# Designing a nanobody against a methyltransferase DNA-binding domain protein

The target is a methylated-DNA-[protein]-cysteine S-methyltransferase DNA binding domain-containing protein from a SAR202 cluster bacterium.

Target sequence: MINCANKLPNTFEKIYAVVSSIPLGLVMTYSQVALYSGVTNPRLVGNALFKLNENNRNIPWQRVVNSRGRISDRSQEQMKNQKNLLESEGVCFDENDRIDLDIYGV

Starting nanobody, numbered sequentially: QVQLQESGGGLVQAGGSLRLSCAASGYTGSINTNGWYRQAPGKEREFVAAINRRGVTLYADSVKGRFTISRDNAKNTVYLQMNSLKPEDTAVYYCAADTLGRGGTFYWGQGTQVTVSS

Computed backbone of the complex, before any changes:
């Protein structure tokens, strides 16, 4: 009966739908994803994206950055991976590892 | 920080129209995306519409074709034009905004009641 876990919170499914809608070459902030998802706590966005490893969902998680246009702190390997993915999509980072959200933000 | 204040709510007959306004004050230059949510008694707050700095809009399926979100950047005001109103649209309507920069966060207005009578 434990596998009733496919009743993931409606909130997570809303978050995944919003993140999946982010166009290639653009990014959203965690709070922007929360707003479009109808959630009130941006931390839930981070939680939902963390759960992607368990869900094997092919969601463009790399397109979510913090409100300063930076990749959130995590392992150096994960941060480098996210940066590489974004750069391959045409997103440029400045000398302070910031993304210009006026250019690349949705 | 940002403060949001809704206005324009009230009682309206089914099939009628209403226009909500959301005035922003404070550090309004940091606002990234504006939105409207609603909460009916005994239900969770649900998304209605959003508009970003580039004018890109998103609507909940239940309001598509009936509601229109717009923004007047010069007035720091976001509007929700609600047409073809139904009793199911009865709720407290909240405007919301997210912000960019250090401490970027999510702000809510205090809400305005919309009541649609049959």
């Amino acid at each position: 009966m434990i596998n009733c876990a496919n009743k993931l919170p409606n909130t997570f499914e809303k978050i995944y739908a919003v993140v999946s809608s982010i166009p290639l070459g653009l990014v959203m902030t965690y709070s922007q994803v929360a707003l479009y998802s109808g959630v009130t706590n941006p931390r839930l966005v981070g939680n939902a994206l963390f759960k992607l490893n368990e869900n094997n969902r092919n969601i463009p998680w790399q397109r979510v950055v913090n409100s300063r246009g930076r990749i959130s702190d995590r392992s150096q390997e994960q941060m480098k991976n996210q940066k590489n993915l974004l750069e391959s999509e045409g997103v440029c980072f400045d000398e302070n590892d910031r993304i210009d959200l006026d250019i690349y933000g949705v | 920080q940002v403060q949001l204040q809704e206005s324009g709510g009230g009682l309206v007959q089914a099939g009628g129209s209403l226009r909500l306004s959301c005035a922003a004050s404070g550090y309004t230059g940091s606002i990234n995306t504006n939105g409207w949510y609603r909460q009916a008694p005994g239900k969770e707050r649900e998304f209605v519409a959003a508009i970003n700095r580039r004018g890109v809009t998103l609507y909940a399926d239940s309001v598509k074709g009936r509601f229109t979100i717009s923004r007047d950047n010069a007035k720091n005001t976001v509007y929700l034009q609600m047409n073809s109103l139904k009793p199911e649209d009865t709720a407290v309507y909240y405007c919301a905004a997210d912000t960019l920069g250090r401490g970027g966060t999510f702000y809510w207005g205090q809400g305005t009641q919309v009541t649609v009578s049959s």

Every structure and every change in binding here comes from computation, not measurement.

## The loops facing the target's S67 and D102

The starting nanobody is our first reference. Its G101, in CDR3, hydrogen-bonds through its backbone to the target's S67. Should G101E be avoided?

Result: On its own, yes; predicted binding drops sharply, and no reliable pose emerges. Glycine's flexibility may matter in this setting, but the contacts do not establish a cause.

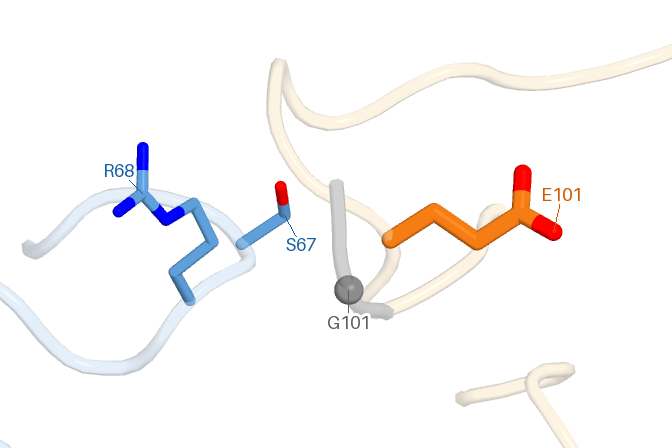
G101E on the reference pose near the target's S67 and R68, with the old side chain gray, the new one orange and target residues blue. Each close-up shows one of several predicted models, with close polar atoms joined by dashes; the description keeps to bonds found in a majority of the models.

The binder's R53, in CDR2, forms a salt bridge with the target's D102. Before we order R53L, does it hurt binding?

Result: Yes, predicted binding suffers greatly, and the pose is uncertain. Leucine cannot pair with a carboxylate, which probably costs this design a useful anchor.

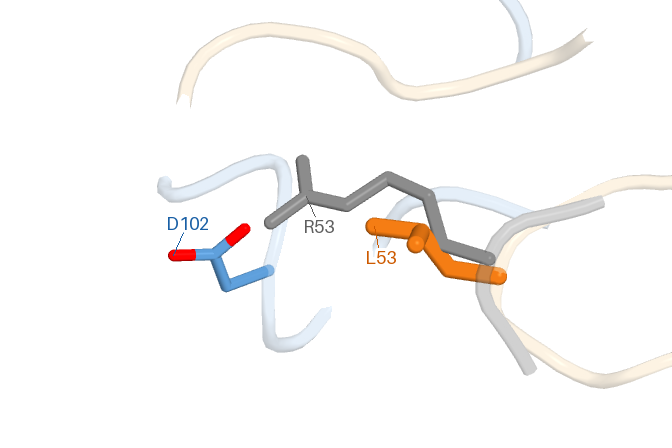
R53L beside the target's D102.

The binder's R54 hydrogen-bonds to the target's backbone at D102, I103 and G105, its L100 rests on the target's L101, and its G101 bonds to S67. Is there a penalty for R54E/L100V/G101I?

Result: Yes, a large predicted one, with no dependable pose. Glutamate cannot donate hydrogen bonds to backbone carbonyls as arginine can, though any of the mutations could be responsible.

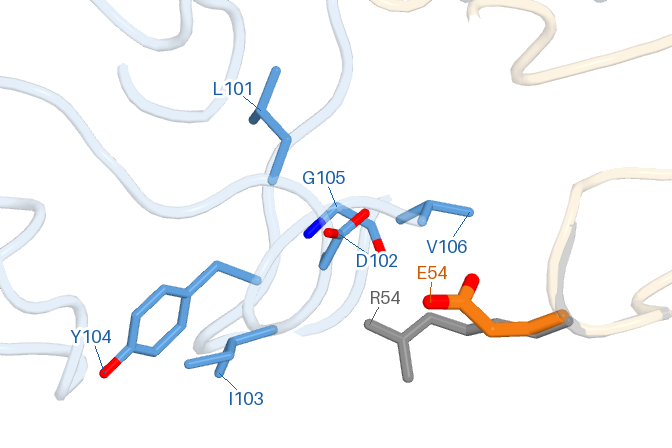
R54E on the reference pose, beside target residues L101 to V106.

The binder's N52 lies against the target's V106, its G101 bonds to S67, and its F106 covers the target's L35 and T40. How is binding affected by N52S/G101E/F106L?

Result: Very positively, in the prediction, and this variant becomes the reference. L106 reaches the target's P42 as well as L35 and T40, and E101 keeps a backbone bond to S67. S52 makes only light contact, while the binder's V56 now meets the target's V106. The smaller side chains may let the surfaces settle together, outweighing the loss of R53's salt bridge. Notice that G101E, costly alone, is tolerated in this company.

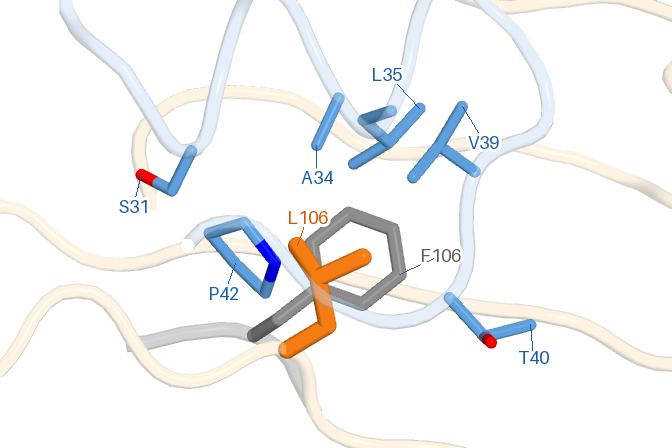
F106L among the target's S31, A34, L35, T40 and P42.

## Around the target's L35, Y36 and V106

The binder's G35, in CDR1, grazes the target's L35, while its L106 packs against the target's L35, T40 and P42. Is G35L/L106I harmful or helpful?

Result: Very harmful, by prediction, with no convincing pose. Leucine may not fit where glycine sat, or isoleucine's early branch may spoil the packing.

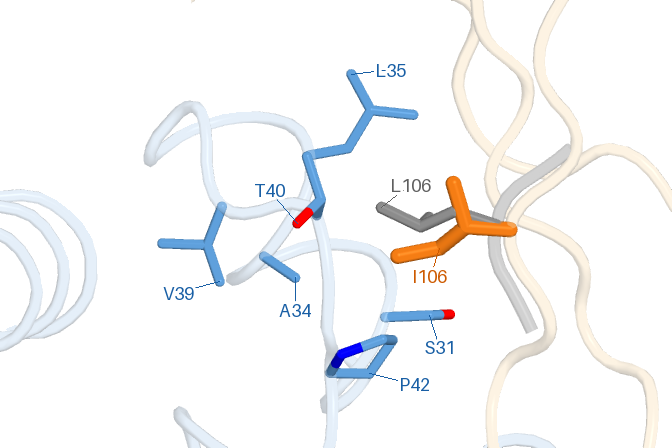
L106I on the reference pose, near the target's L35, T40 and P42.

The binder's S52 brushes the target's Q32, Y36 and V106, and its R54 bonds to the target's backbone and leans on I103 and V106. Should S52L/R54N be avoided?

Result: Yes, computed binding falls steeply, and no pose is trustworthy. Leucine may crowd position 52, and asparagine probably lacks arginine's reach.

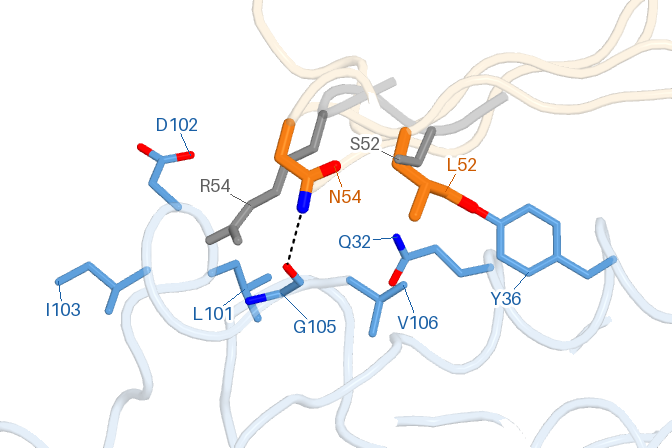
S52L and R54N near the target's Q32, Y36, I103 and V106.

Near the lightly touching S52, the binder's V56 makes a backbone bond to the target's Y36 and contacts V106. Would S52N/V56I hurt binding?

Result: Yes, badly in the prediction, leaving the pose unresolved. Restoring asparagine may undo part of the earlier gain, although isoleucine's effect cannot be separated from it.

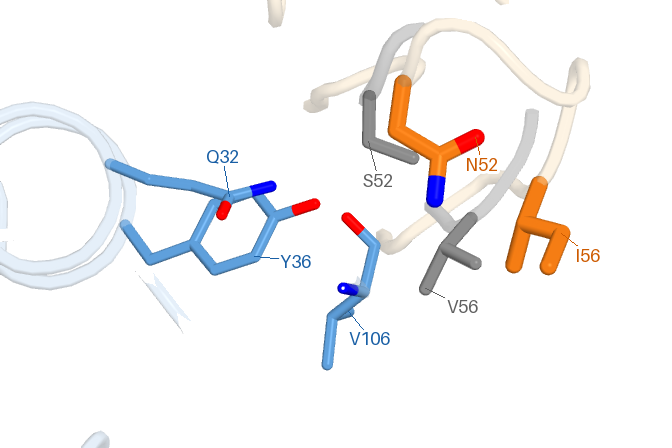
S52N and V56I beside the target's Q32, Y36 and V106.

The binder's N32 skims the target's T29 and Q32, its L58 rests on Y36, and its R102 skims S67 and R68. Any penalty from N32S/L58M/R102V?

Result: Yes, a heavy predicted penalty. M58 adds the target's V18 and R53 regains its salt bridge, but S32 only grazes Q32 and V102 has no stable partner. The binder's Y37 and D98 stop packing on the target's L35, and R54 loses a backbone bond. Loosening around that leucine may outweigh the gains.

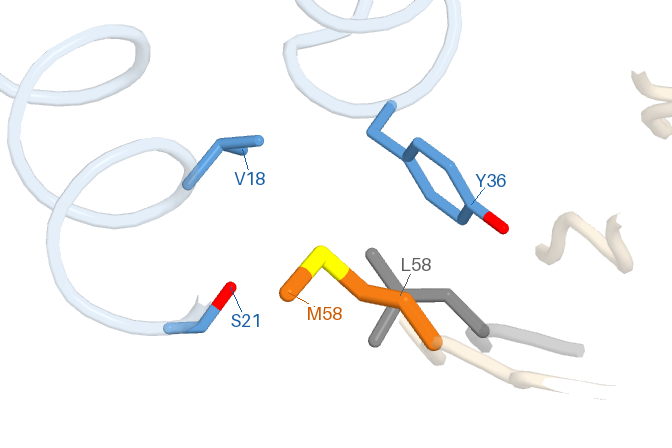
L58M with the target's V18, S21 and Y36.

The binder's A50 sits against the target's Y36, its R54 holds the backbone at D102, I103 and G105, and its E101 bonds to S67. How does A50L/R54T/E101H affect binding?

Result: Negatively, the model says. L50 adds contact with the target's L35, and H101 bonds to S67 and R68, but T54 keeps only a contact with V106. Losing arginine's hydrogen bonds is a plausible cause.

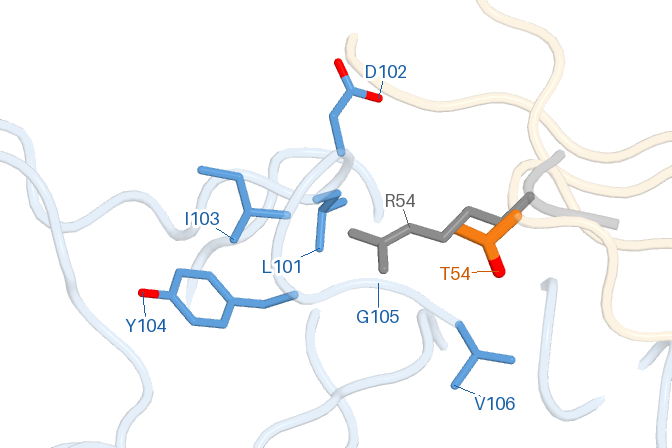
R54T beside target residues L101 to V106.

## CDR3 and the neighboring loops

The binder's R102 only just reaches the target's S67 and R68. Is R102G harmful or helpful?

Result: Helpful, by prediction, and it joins the reference. G102 makes a backbone hydrogen bond to S67. The binder's Y37 gains a bond to the backbone of A34, its D98 bonds to T29 again, and R53 recovers its salt bridge. Glycine probably lets the loop approach more closely, while removing a positive charge near the target's R68.

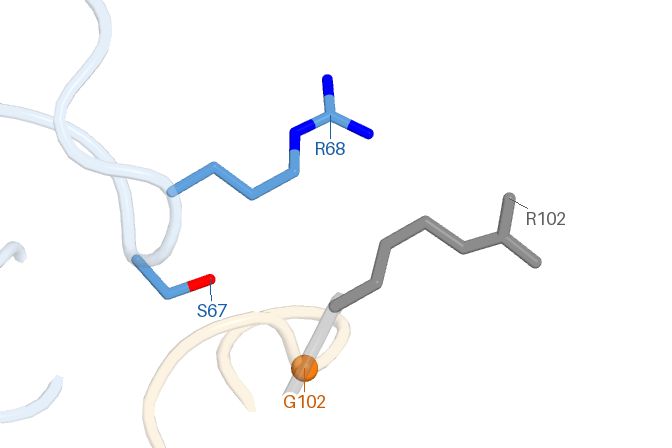
R102G next to the target's S67 and R68.

The binder's V56 contacts the target's Y36 and V106, and its D98 hydrogen-bonds to T29, S31 and the backbone of Q32. Should V56Y/D98H be avoided?

Result: Yes, predicted binding drops a long way. Y56 adds contacts with the target's S21, P23 and M28, but H98 merely packs on S31 and Q32. The binder's E101 also loses a backbone bond to S67 and a salt bridge with the target's R98. Extra surface apparently cannot replace the aspartate's polar network.

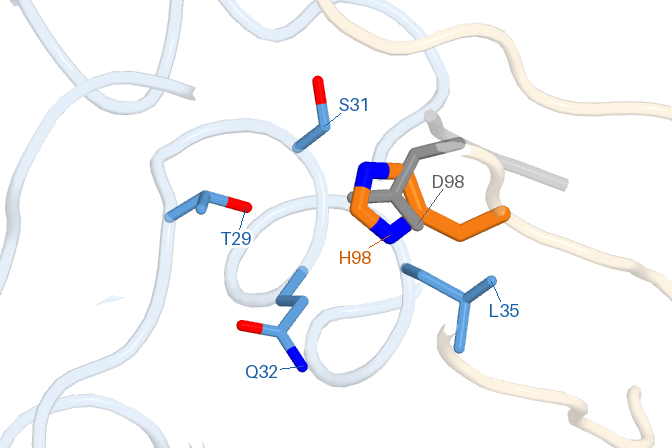
D98H among the target's T29, S31, Q32 and L35.

The binder's I51, in CDR2, hardly meets the target's Y36. Before we order I51Y, does it hurt?

Result: Yes, modelled binding suffers. Y51 gains nothing, while the binder's F47 leaves the target's G38 and S52 loses a backbone bond to Y36. Position 51 usually points into a nanobody's core, so tyrosine may displace its neighbors.

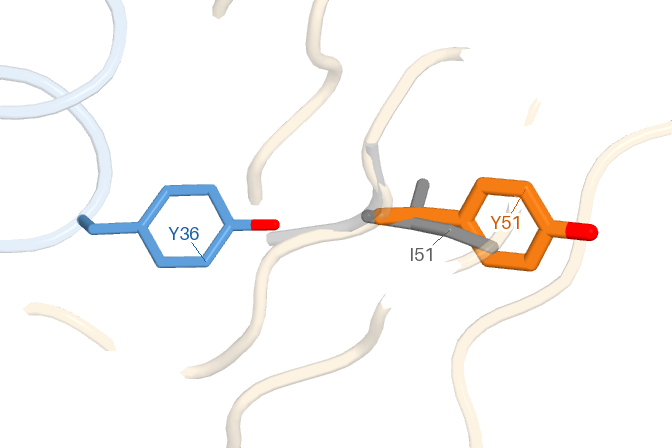
I51Y near the target's Y36.

The binder's T99 makes only glancing contact with the target's S67. Any penalty from T99Q?

Result: None predicted, and no bonus either, so the reference stays. Q99 is just as peripheral, which probably explains the tolerance, although the binder's Y37 loses its bond to A34.

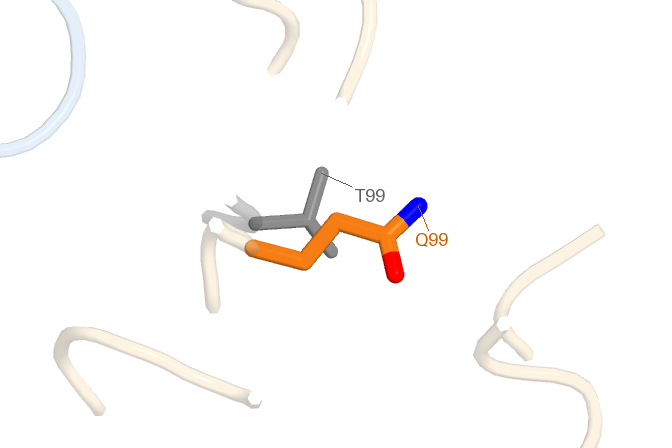
T99Q, with no target residue close enough to be drawn.

The binder's L100 lightly touches the target's T29, S67 and L101, while its L106 packs against S31, L35, T40 and P42. How is binding affected by L100T/L106A?

Result: Very negatively, in the prediction, with no credible pose. Both mutations remove hydrophobic surface, and alanine is probably too short to cover the target's L35 patch.

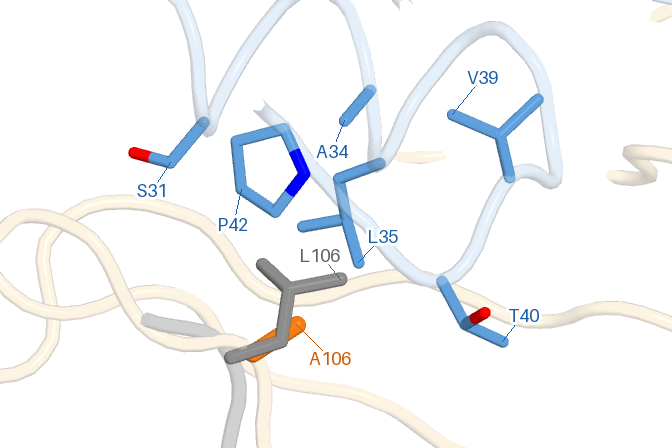
L106A facing the target's S31, L35, T40 and P42.

The binder's N32 still skims the target's T29 and Q32, and its L106 covers that same patch. Is N32R/L106F harmful or helpful?

Result: Harmful, as computed. R32 gains a salt bridge with the target's D102 and contacts with L101, but F106 trades P42 for A34. The binder's D98 loses its bonds to T29 and Q32, and Y37 its bond to A34. The larger side chains may be disturbing this network.

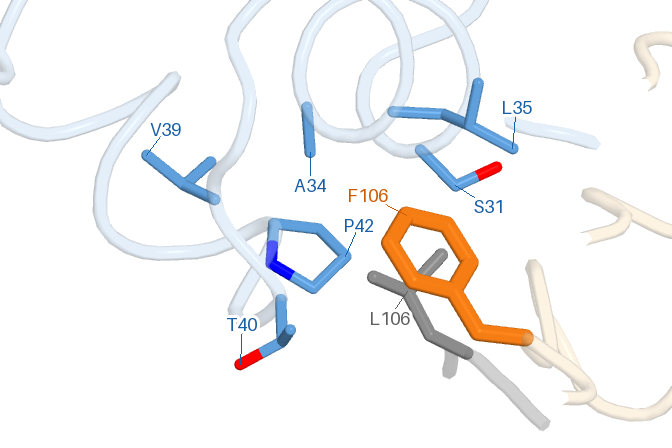
L106F against the target's S31, A34, L35, T40 and P42.

## CDR2 against the target's Y36 and V106

The binder's V56 bonds through its backbone to the target's Y36 and rests on V106, while its T105, in CDR3, grazes S31. Should V56W/T105E be avoided?

Result: No, it boosts predicted binding, and both mutations enter the reference. W56 keeps valine's partners, E105 has no lasting contact, and the binder's D98 shifts its packing from the target's L35 to Q32. These contacts do not explain the gain, and neither mutation can be credited alone.

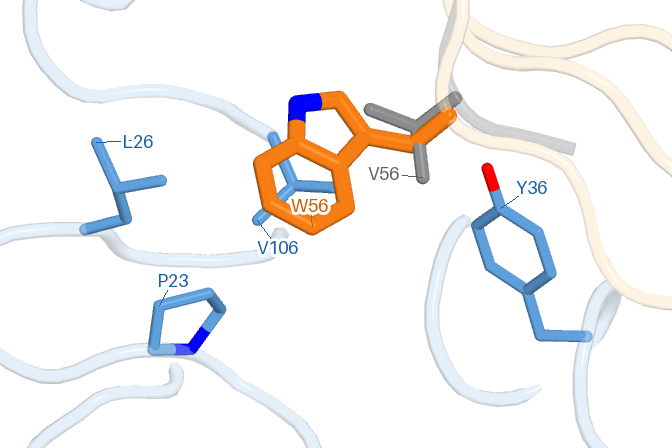
V56W near the target's P23, L26, Y36 and V106.

The binder's W56 contacts the target's Y36 and V106, its D98 bonds to T29, S31 and Q32, and its L100 rests on L101. Would W56V/D98Y/L100V hurt binding?

Result: Yes, predicted binding suffers severely, and the pose shifts. Y98 lies on the target's L35 and Y36, V56 on L26 and V106, and V100 loses steady contact. R53's salt bridge goes too. Aspartate's hydrogen bonds probably helped set the orientation.

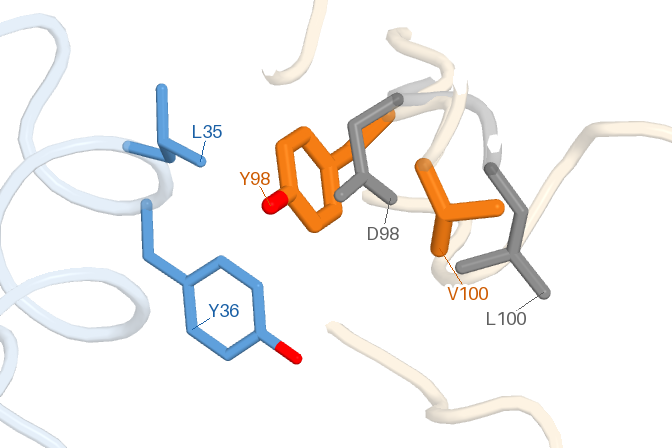
D98Y and L100V by the target's L35 and Y36, with the old binder laid onto the new pose.

The binder's S52 now hydrogen-bonds to the target's Y36 and the backbone of V106, and its L58 packs against Y36. Any penalty from S52H/L58Y?

Result: Yes, a large one is predicted. Y58 still meets Y36, but H52 loses both hydrogen bonds, and the binder's R54 lets go of the target's G105 and V106. Histidine may be too bulky here.

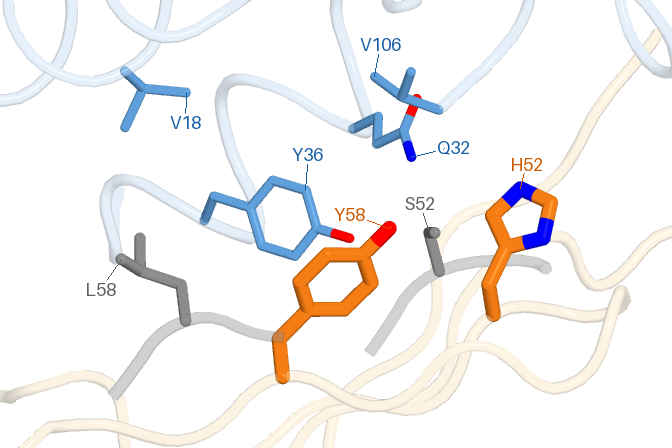
S52H and L58Y near the target's V18, Q32, Y36 and V106.

The binder's S52 and W56 both engage the target's Y36 and V106. How is binding affected by S52K/W56Y?

Result: Very negatively, by prediction, with no reliable pose. Lysine may crowd serine's spot, though tyrosine could share the blame.

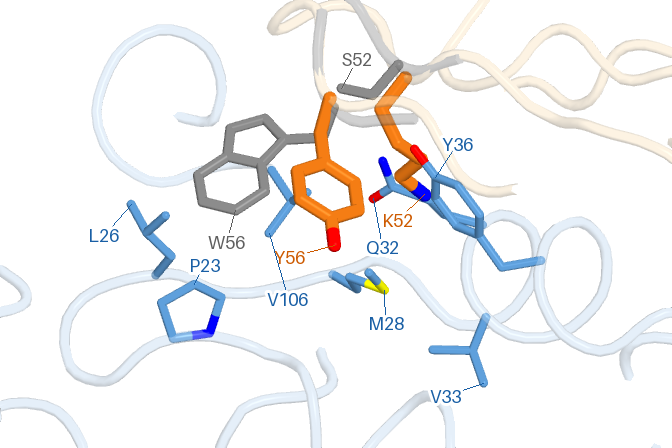
S52K and W56Y on the reference pose, near the target's Q32, Y36 and V106.

## The whole interface

The best design carries N52S/V56W/G101E/R102G/T105E/F106L. Its predicted binding is far better than the start's, and its interface is modelled with confidence.

Final sequence: QVQLQESGGGLVQAGGSLRLSCAASGYTGSINTNGWYRQAPGKEREFVAAISRRGWTLYADSVKGRFTISRDNAKNTVYLQMNSLKPEDTAVYYCAADTLEGGGELYWGQGTQVTVSS

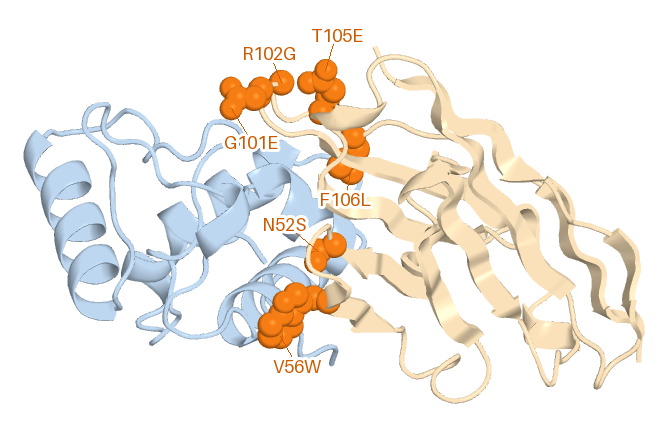
The final complex, with the target pale blue, the binder pale orange and side chains that differ from the start as orange spheres.

So what does this target want? The predictions favor hydrophobic cover around its L35 and Y36. The binder's T33, F47, A50 and L58 gather on Y36, framework Y37 bonds to the nearby backbone, and leucine at 106 spans the target's L35, T40 and P42.

They also favor well-placed polar groups. The binder's D98 bonds to the target's T29, S31 and Q32, R53 pairs with D102, and R54 reaches the backbone of I103 and G105. A small serine at 52 and tryptophan at 56 meet the target's Y36 and V106. In CDR3, glycine at 102 brings the backbone to S67, while E101 pairs with the target's R68 and R98, although that glutamate fares badly when introduced alone.

The predictions argue against leucine at binder position 53 and tyrosine at 51. They also disfavor enlarging S52 or replacing R54, D98 or L106, though that evidence comes from combined mutations. New contacts elsewhere repeatedly fail to make up for broken hydrogen bonds at these anchors.